Client: The target is small ribosomal subunit protein uS15.

Target sequence: MSITAERKQELIAEYATKENDTGSPEVQVAILTERINNLTDHLRGHNKDHHSRRGLLKMVGLRRRLLSYVQKEDRSRYQDLIKRLGLRK

Starting binder sequence: SSADYVKQLIELAKKYIKEESGDIKEGLKALLADLQKYLKEGDYSSAIDAVLAFLAQDVFPDPEGQIQFFNVMEKLMASQ

A model of the two together, with the target as the first chain:
């Protein structure tokens, strides 16, 4: 499931780590989390959608890799990020 | 076989239940119960969706657990 351009800009503004930040791990993870949540909701009613299942697993994998990068750089930054995103720990 | 991959997911859930605490431990317990039910029923589609929902919401403190689930999940989904 896609997100609107307006929602994407809100996420960029909220998670930016510096001025004009459009691609930091925090911004990327925030956008991925929104897409993951939307696709998870979609799949609850569409259990034969194998394409969407593969897409979901792929996005979750990418998010884990980005989170691992942040975790290795700064554990406090990582802890704040997962808390802000509402991810379970 | 699909059943074998679900059994591997069950063993992973049991392993990490012993190692984790807090919300992820509770999520693993819920996942384990679902996987055992779906294995008995032969409902591999529901097993896949249960693991995907868990992986979408639960973040292991160490990425090792999530990576192990991912590897088995890729095989299970390919077997469908």
């Amino acid at each position: 499931m896609s997100i609107t351009a307006e929602r994407k800009q809100e996420l960029i503004a909220e998670y930016a780590t510096k001025e004009n930040d459009t691609g930091s791990p925090e911004v990327q993870v925030a956008i991925l989390t929104e897409r993951i949540n939307n696709l998870t909701d979609h799949l609850r009613g569409h259990n034969k959608d194998h394409h969407s299942r593969r897409g979901l697993l792929k996005m979750v994998g990418l998010r884990r890799r980005l989170l691992s990068y942040v975790q290795k750089e700064d554990r406090s930054r990582y802890q704040d990020l997962i808390k802000r995103l509402g991810l379970r720990k | 076989s699909s059943a074998d991959y679900v059994k591997q997911l069950i063993e992973l859930a049991k392993k990490y239940i012993k190692e984790e605490s807090g919300d992820i431990k509770e999520g693993l317990k819920a996942l384990l119960a679902d996987l055992q039910k779906y294995l008995k029923e032969g409902d591999y589609s529901s097993a896949i969706d249960a693991v995907l929902a868990f992986l979408a919401q639960d973040v292991f403190p160490d990425p090792e657990g999530q990576i192990q689930f991912f590897n088995v999940m890729e095989k299970l989904m390919a077997s469908q």

Consultant: All the structures and outcomes here are computed predictions, untested by experiment.

Client: Does the binder mutation S45Q give tighter or looser binding than the start?

Consultant: Neither; predicted affinity is about the same. S45, in binder helix 3, hydrogen-bonds to target R53. Glutamine rests against that arginine instead, while binder I48 loses touch with it. The starting design stays.

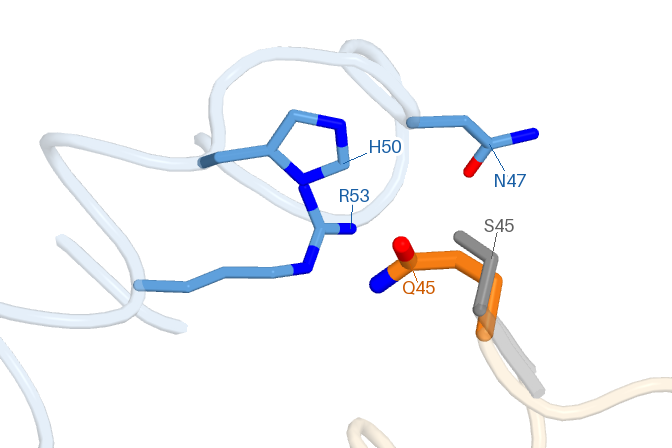
S45Q near target N47, H50 and R53, with the old side chain gray, the new one orange and target residues blue. Each close-up shows one of several predicted models, with close polar atoms joined by dashes; some don't hold up in repeat predictions, and the text doesn't count them.

Client: Should the D49N mutant bind worse than the start?

Consultant: No, it is predicted to bind better, and becomes the best design so far. In helix 3, a salt bridge to target R53 gives way to hydrogen bonds with R53 and target N47, including its backbone. Binder D23 also reaches target R88. An amide can donate hydrogen bonds as well as accept them, which may suit the target's N47 loop.

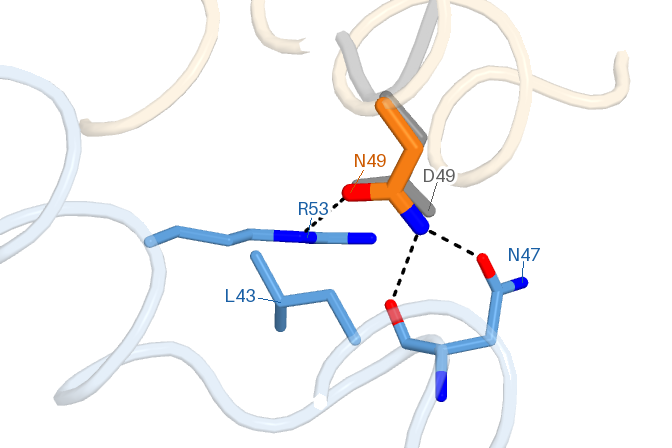
D49N near target L43, N47 and R53.

Client: What is the net effect of adding F70R?

Consultant: A net loss in predicted binding, so it is dropped. F70, in binder helix 4, lies against target L57, V60 and G61. Arginine keeps only L57 and sits near target R65, where like charges probably repel. Binder P61 also loses its backbone hydrogen bond to target Q71.

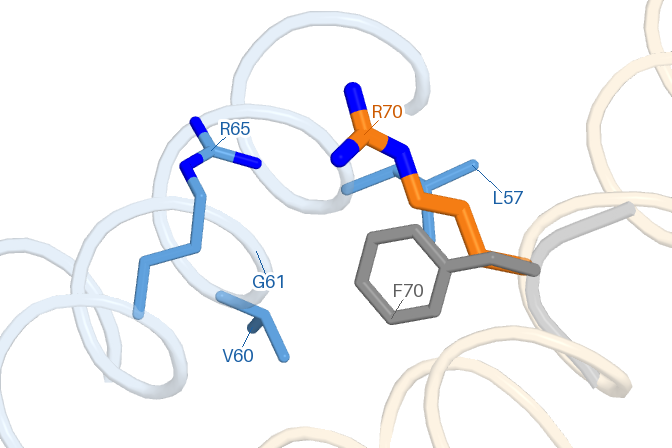
F70R near target L57, V60, G61 and R65.

Client: What's the likely effect of S45D/F70E?

Consultant: Likely a gain in binding, making S45D/D49N/F70E the best design so far. D45 forms a salt bridge with target R53, though binder N49 loses its hydrogen bond there. E70 gives up target V60 and G61, keeps L57 and pairs with R64. Both acids plausibly complement this basic surface, but neither can be credited alone.

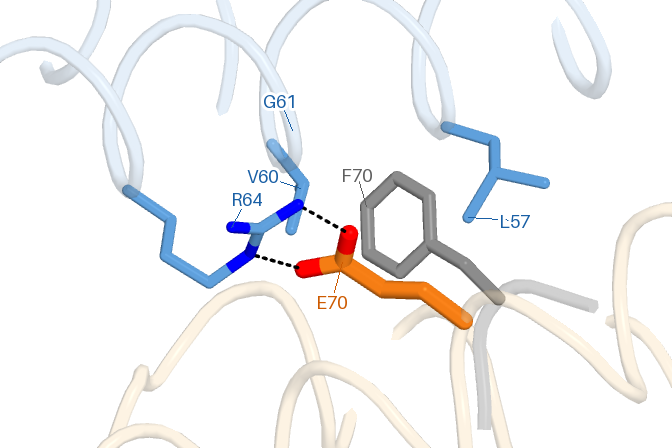
F70E near target L57, V60, G61 and R64.

Client: Is D45W tighter or looser than the best design so far?

Consultant: Neither, by prediction, so D45 stays. Tryptophan trades the salt bridge with target R53 for packing against H50 and R53, while binder D23 and I24 gain contacts at the target's C-terminus. These gains may offset the lost charge pair.

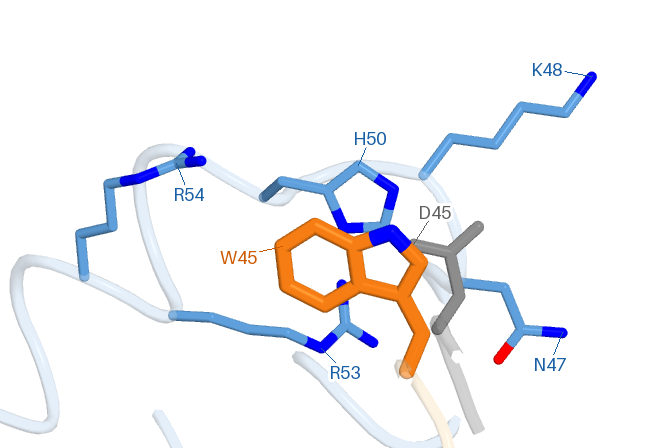
D45W near target K48, H50 and R53.

Client: Should Q57M weaken binding?

Consultant: No, expected binding is about the same, and Q57 stays. At this end of binder helix 3, either residue only grazes target R63, L87 and R88, so there seems little to gain or lose.

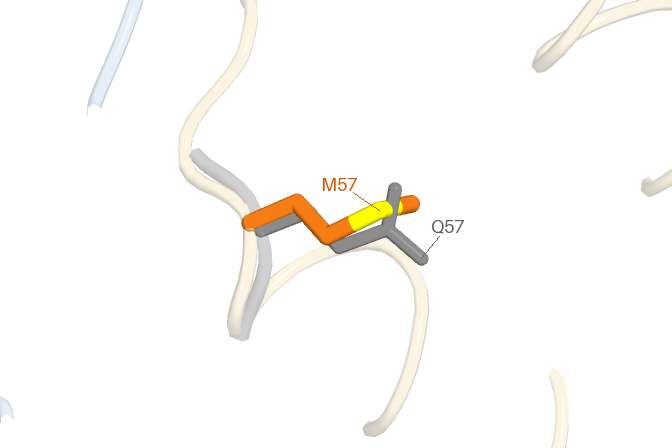
Q57M, with no target residue close enough to draw.

Client: What does F60N do to binding overall?

Consultant: It has no net predicted effect and is not kept. F60, in the binder loop after helix 3, only brushes target R88, and asparagine makes no lasting contact. The ring appears to contribute little to the interface.

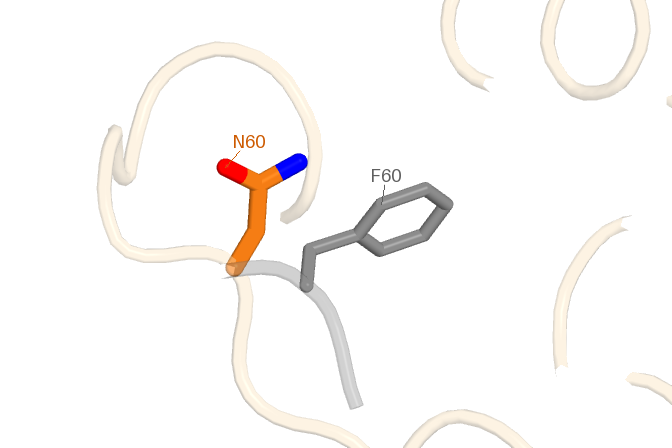
F60N, with no target residue close enough to draw.

Client: What should I expect from E74W?

Consultant: Likely no real change, so E74 stays. Glutamate in helix 4 touches target L57. Tryptophan spreads across target R54, L57 and K58, but binder M73 loses its contact with L57, so the larger side chain may just redistribute the packing.

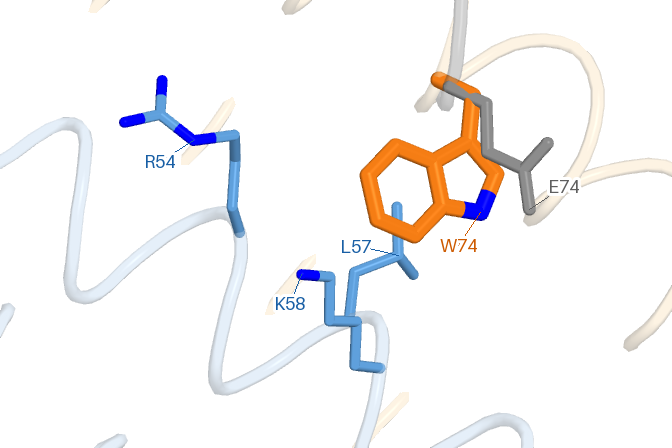
E74W near target R54, L57 and K58.

Client: Does M77I tighten or loosen binding?

Consultant: Neither; modelled affinity matches the best design so far, which stands. M77, in helix 4, lies against target R53, R54 and L57. The shorter, branched isoleucine keeps R53 and L57, which is apparently enough.

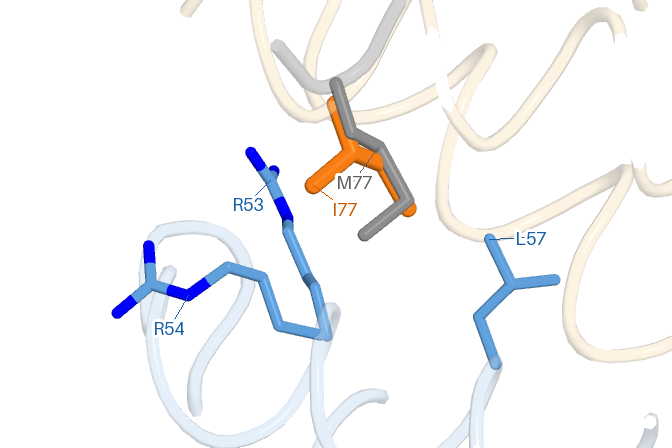
M77I near target R53, R54 and L57.

Client: Would the M77L mutant bind worse?

Consultant: No, it is predicted to bind about equally, and M77 stays. Leucine covers target R53, R54 and L57 as methionine does, suggesting that this position accepts hydrophobic side chains of several shapes.

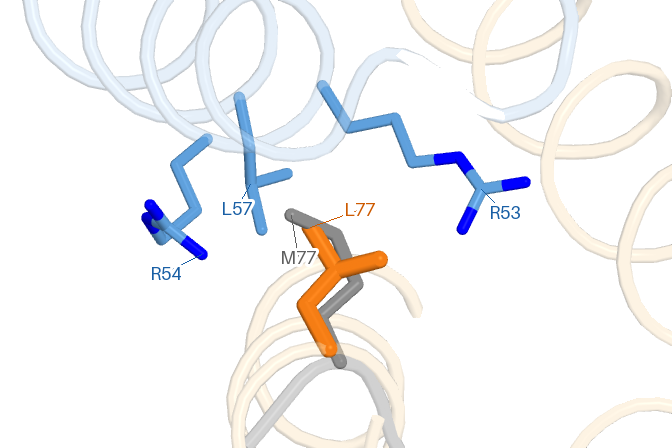
M77L near target R53, R54 and L57.

Client: What is the net effect of N49H/Q66E?

Consultant: None in the predictions, so neither is kept. Position 49 exchanges target N47 for packing on L43 and R44 and a hydrogen bond to the T40 backbone. E66, in helix 4, adds a salt bridge to target R64, while binder E70 loses packing there. The mutations could each be neutral or could cancel out.

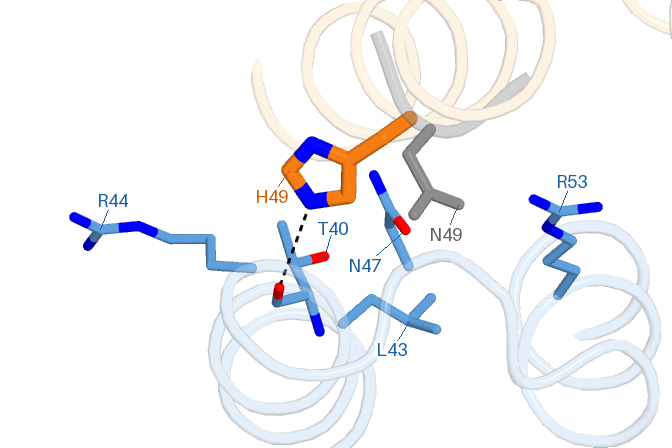
N49H near target T40, L43, R44 and N47.

Client: What's the likely effect of V59I?

Consultant: Likely no real change, so V59 stays. This loop valine skims target R88, and isoleucine skims R88 and K89. The extra carbon seems to find little to hold.

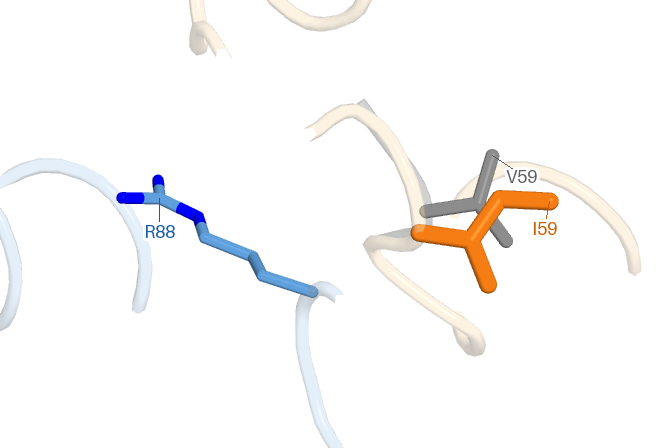
V59I near target R88.

Client: Is the E74D mutant a tighter or a looser binder?

Consultant: Neither; computed affinity is about level, and E74 stays. The shorter acid leaves target L57 and forms a salt bridge with target R54, apparently an even trade.

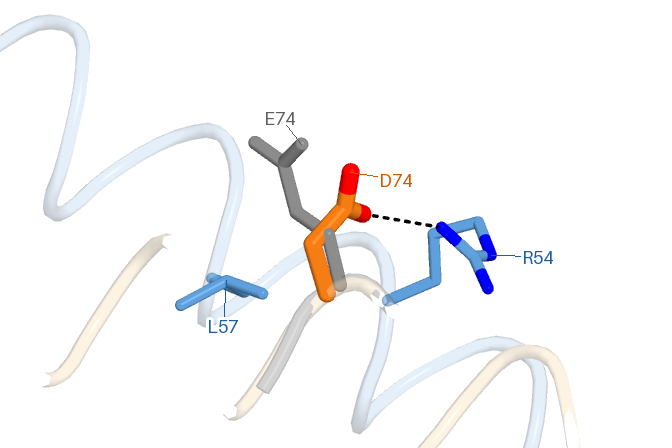
E74D near target R54 and L57.

Client: Should L52W/V59W bind worse than the best design so far?

Consultant: Yes, far worse by prediction, and it is dropped. L52, in helix 3, nestles against target R53, L56 and L57, whereas V59 hardly reaches target R88. The mutant cannot be placed reliably on the target, so its contacts are unknown. Crowding at 52 is plausible, but either tryptophan could be responsible.

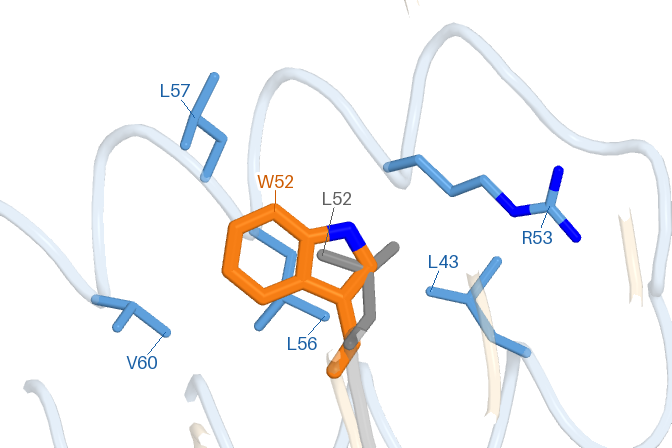
L52W near target R53, L56 and L57.

Client: What is the net effect of L52H?

Consultant: A large loss in predicted binding, so L52 stays. Histidine still touches target R53 and L56 but loses L57, and binder D58 loses its salt bridge, packing and backbone hydrogen bond with target R88. A polar ring probably fits this hydrophobic patch poorly, with effects that reach the binder's loop.

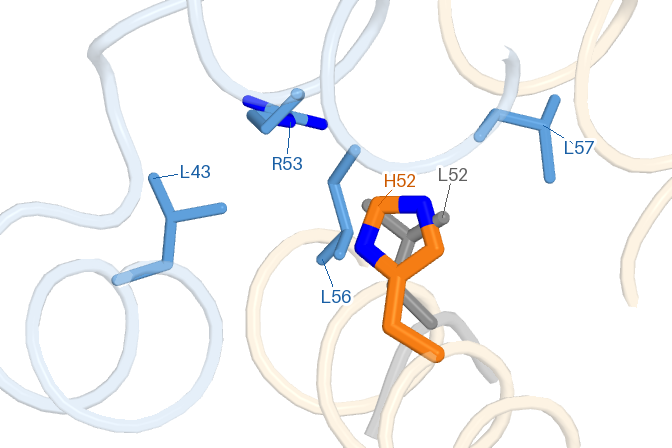
L52H near target R53, L56 and L57.

Client: What is D58Y likely to do?

Consultant: It is predicted to improve binding, and joins the best design so far. Tyrosine in the loop keeps the packing against target R88 but gives up the salt bridge and backbone hydrogen bond. Binder D23, in helix 2, now pairs with R88 and makes a backbone hydrogen bond with target K89. The ring may support the arginine while another acid meets its charge.

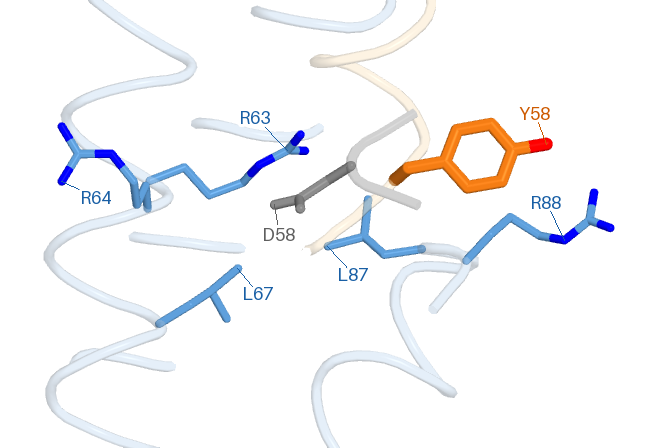
D58Y near target R63, L87 and R88.

Client: Is binding tighter or looser with A53S added?

Consultant: Neither; predicted affinity holds steady, and A53 stays. Both alanine and serine at this helix 3 position scarcely reach target T40, so the hydroxyl seems to find no useful partner.

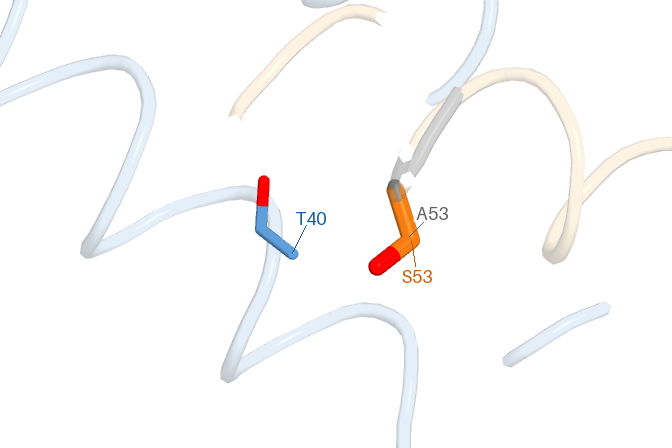
A53S near target T40.

Client: With Y58 in place, should M77L bind worse?

Consultant: No, the prediction is again about the same, so M77 stays. Leucine preserves methionine's contacts with target R53, R54 and L57.

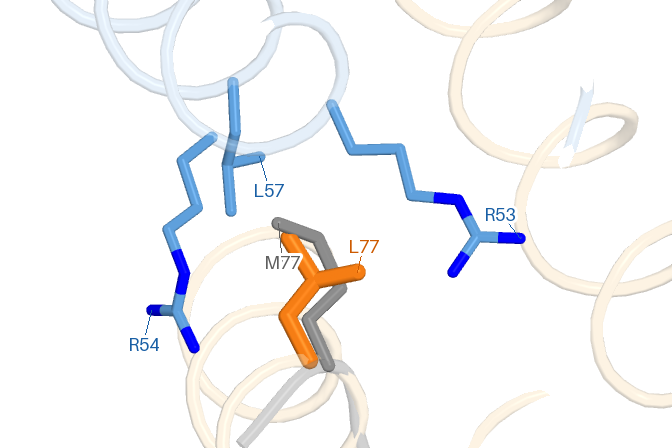
M77L near target R53, R54 and L57.

Client: Which design is best overall?

Consultant: The S45D/D49N/D58Y/F70E mutant, which is predicted to bind far better than the start and has a confidently modelled interface.

Its sequence: SSADYVKQLIELAKKYIKEESGDIKEGLKALLADLQKYLKEGDYDSAINAVLAFLAQYVFPDPEGQIQFENVMEKLMASQ

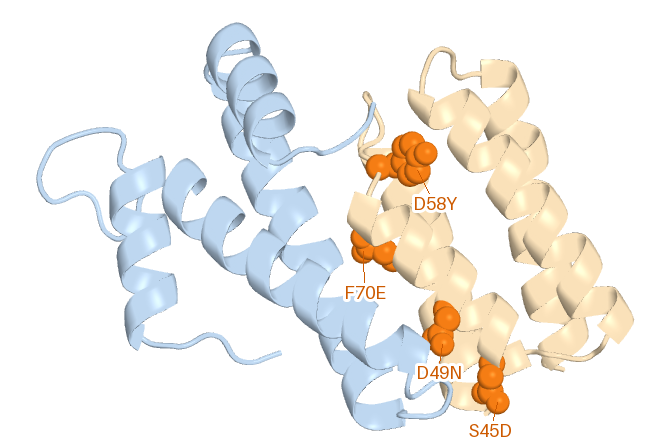
The final complex, with the target pale blue, the binder pale orange and side chains that differ from the start as orange spheres.

Client: What does this target want from a binder?

Consultant: The predictions favor a hydrophobic center bordered by acids. Binder L52 sits against target R53, L56 and L57, with M73 and M77 also covering L57. Position 52 favors leucine over histidine, while 77 accepts methionine, leucine or isoleucine.

Around that center, binder D45 and E70, favored as a pair, meet target R53 and R64, although tryptophan does about as well at 45. A neutral amide at 49 suits target N47. At the target's C-terminus, the favored arrangement has binder Y58 against R88, D23 supplying the opposite charge, and backbone hydrogen bonds holding R88 and K89.

The substitutions tried singly at binder positions 53, 57, 59, 60 and 74 make little difference. The predictions argue against arginine at 70, a polar ring at 52, and tryptophans at 52 and 59 together.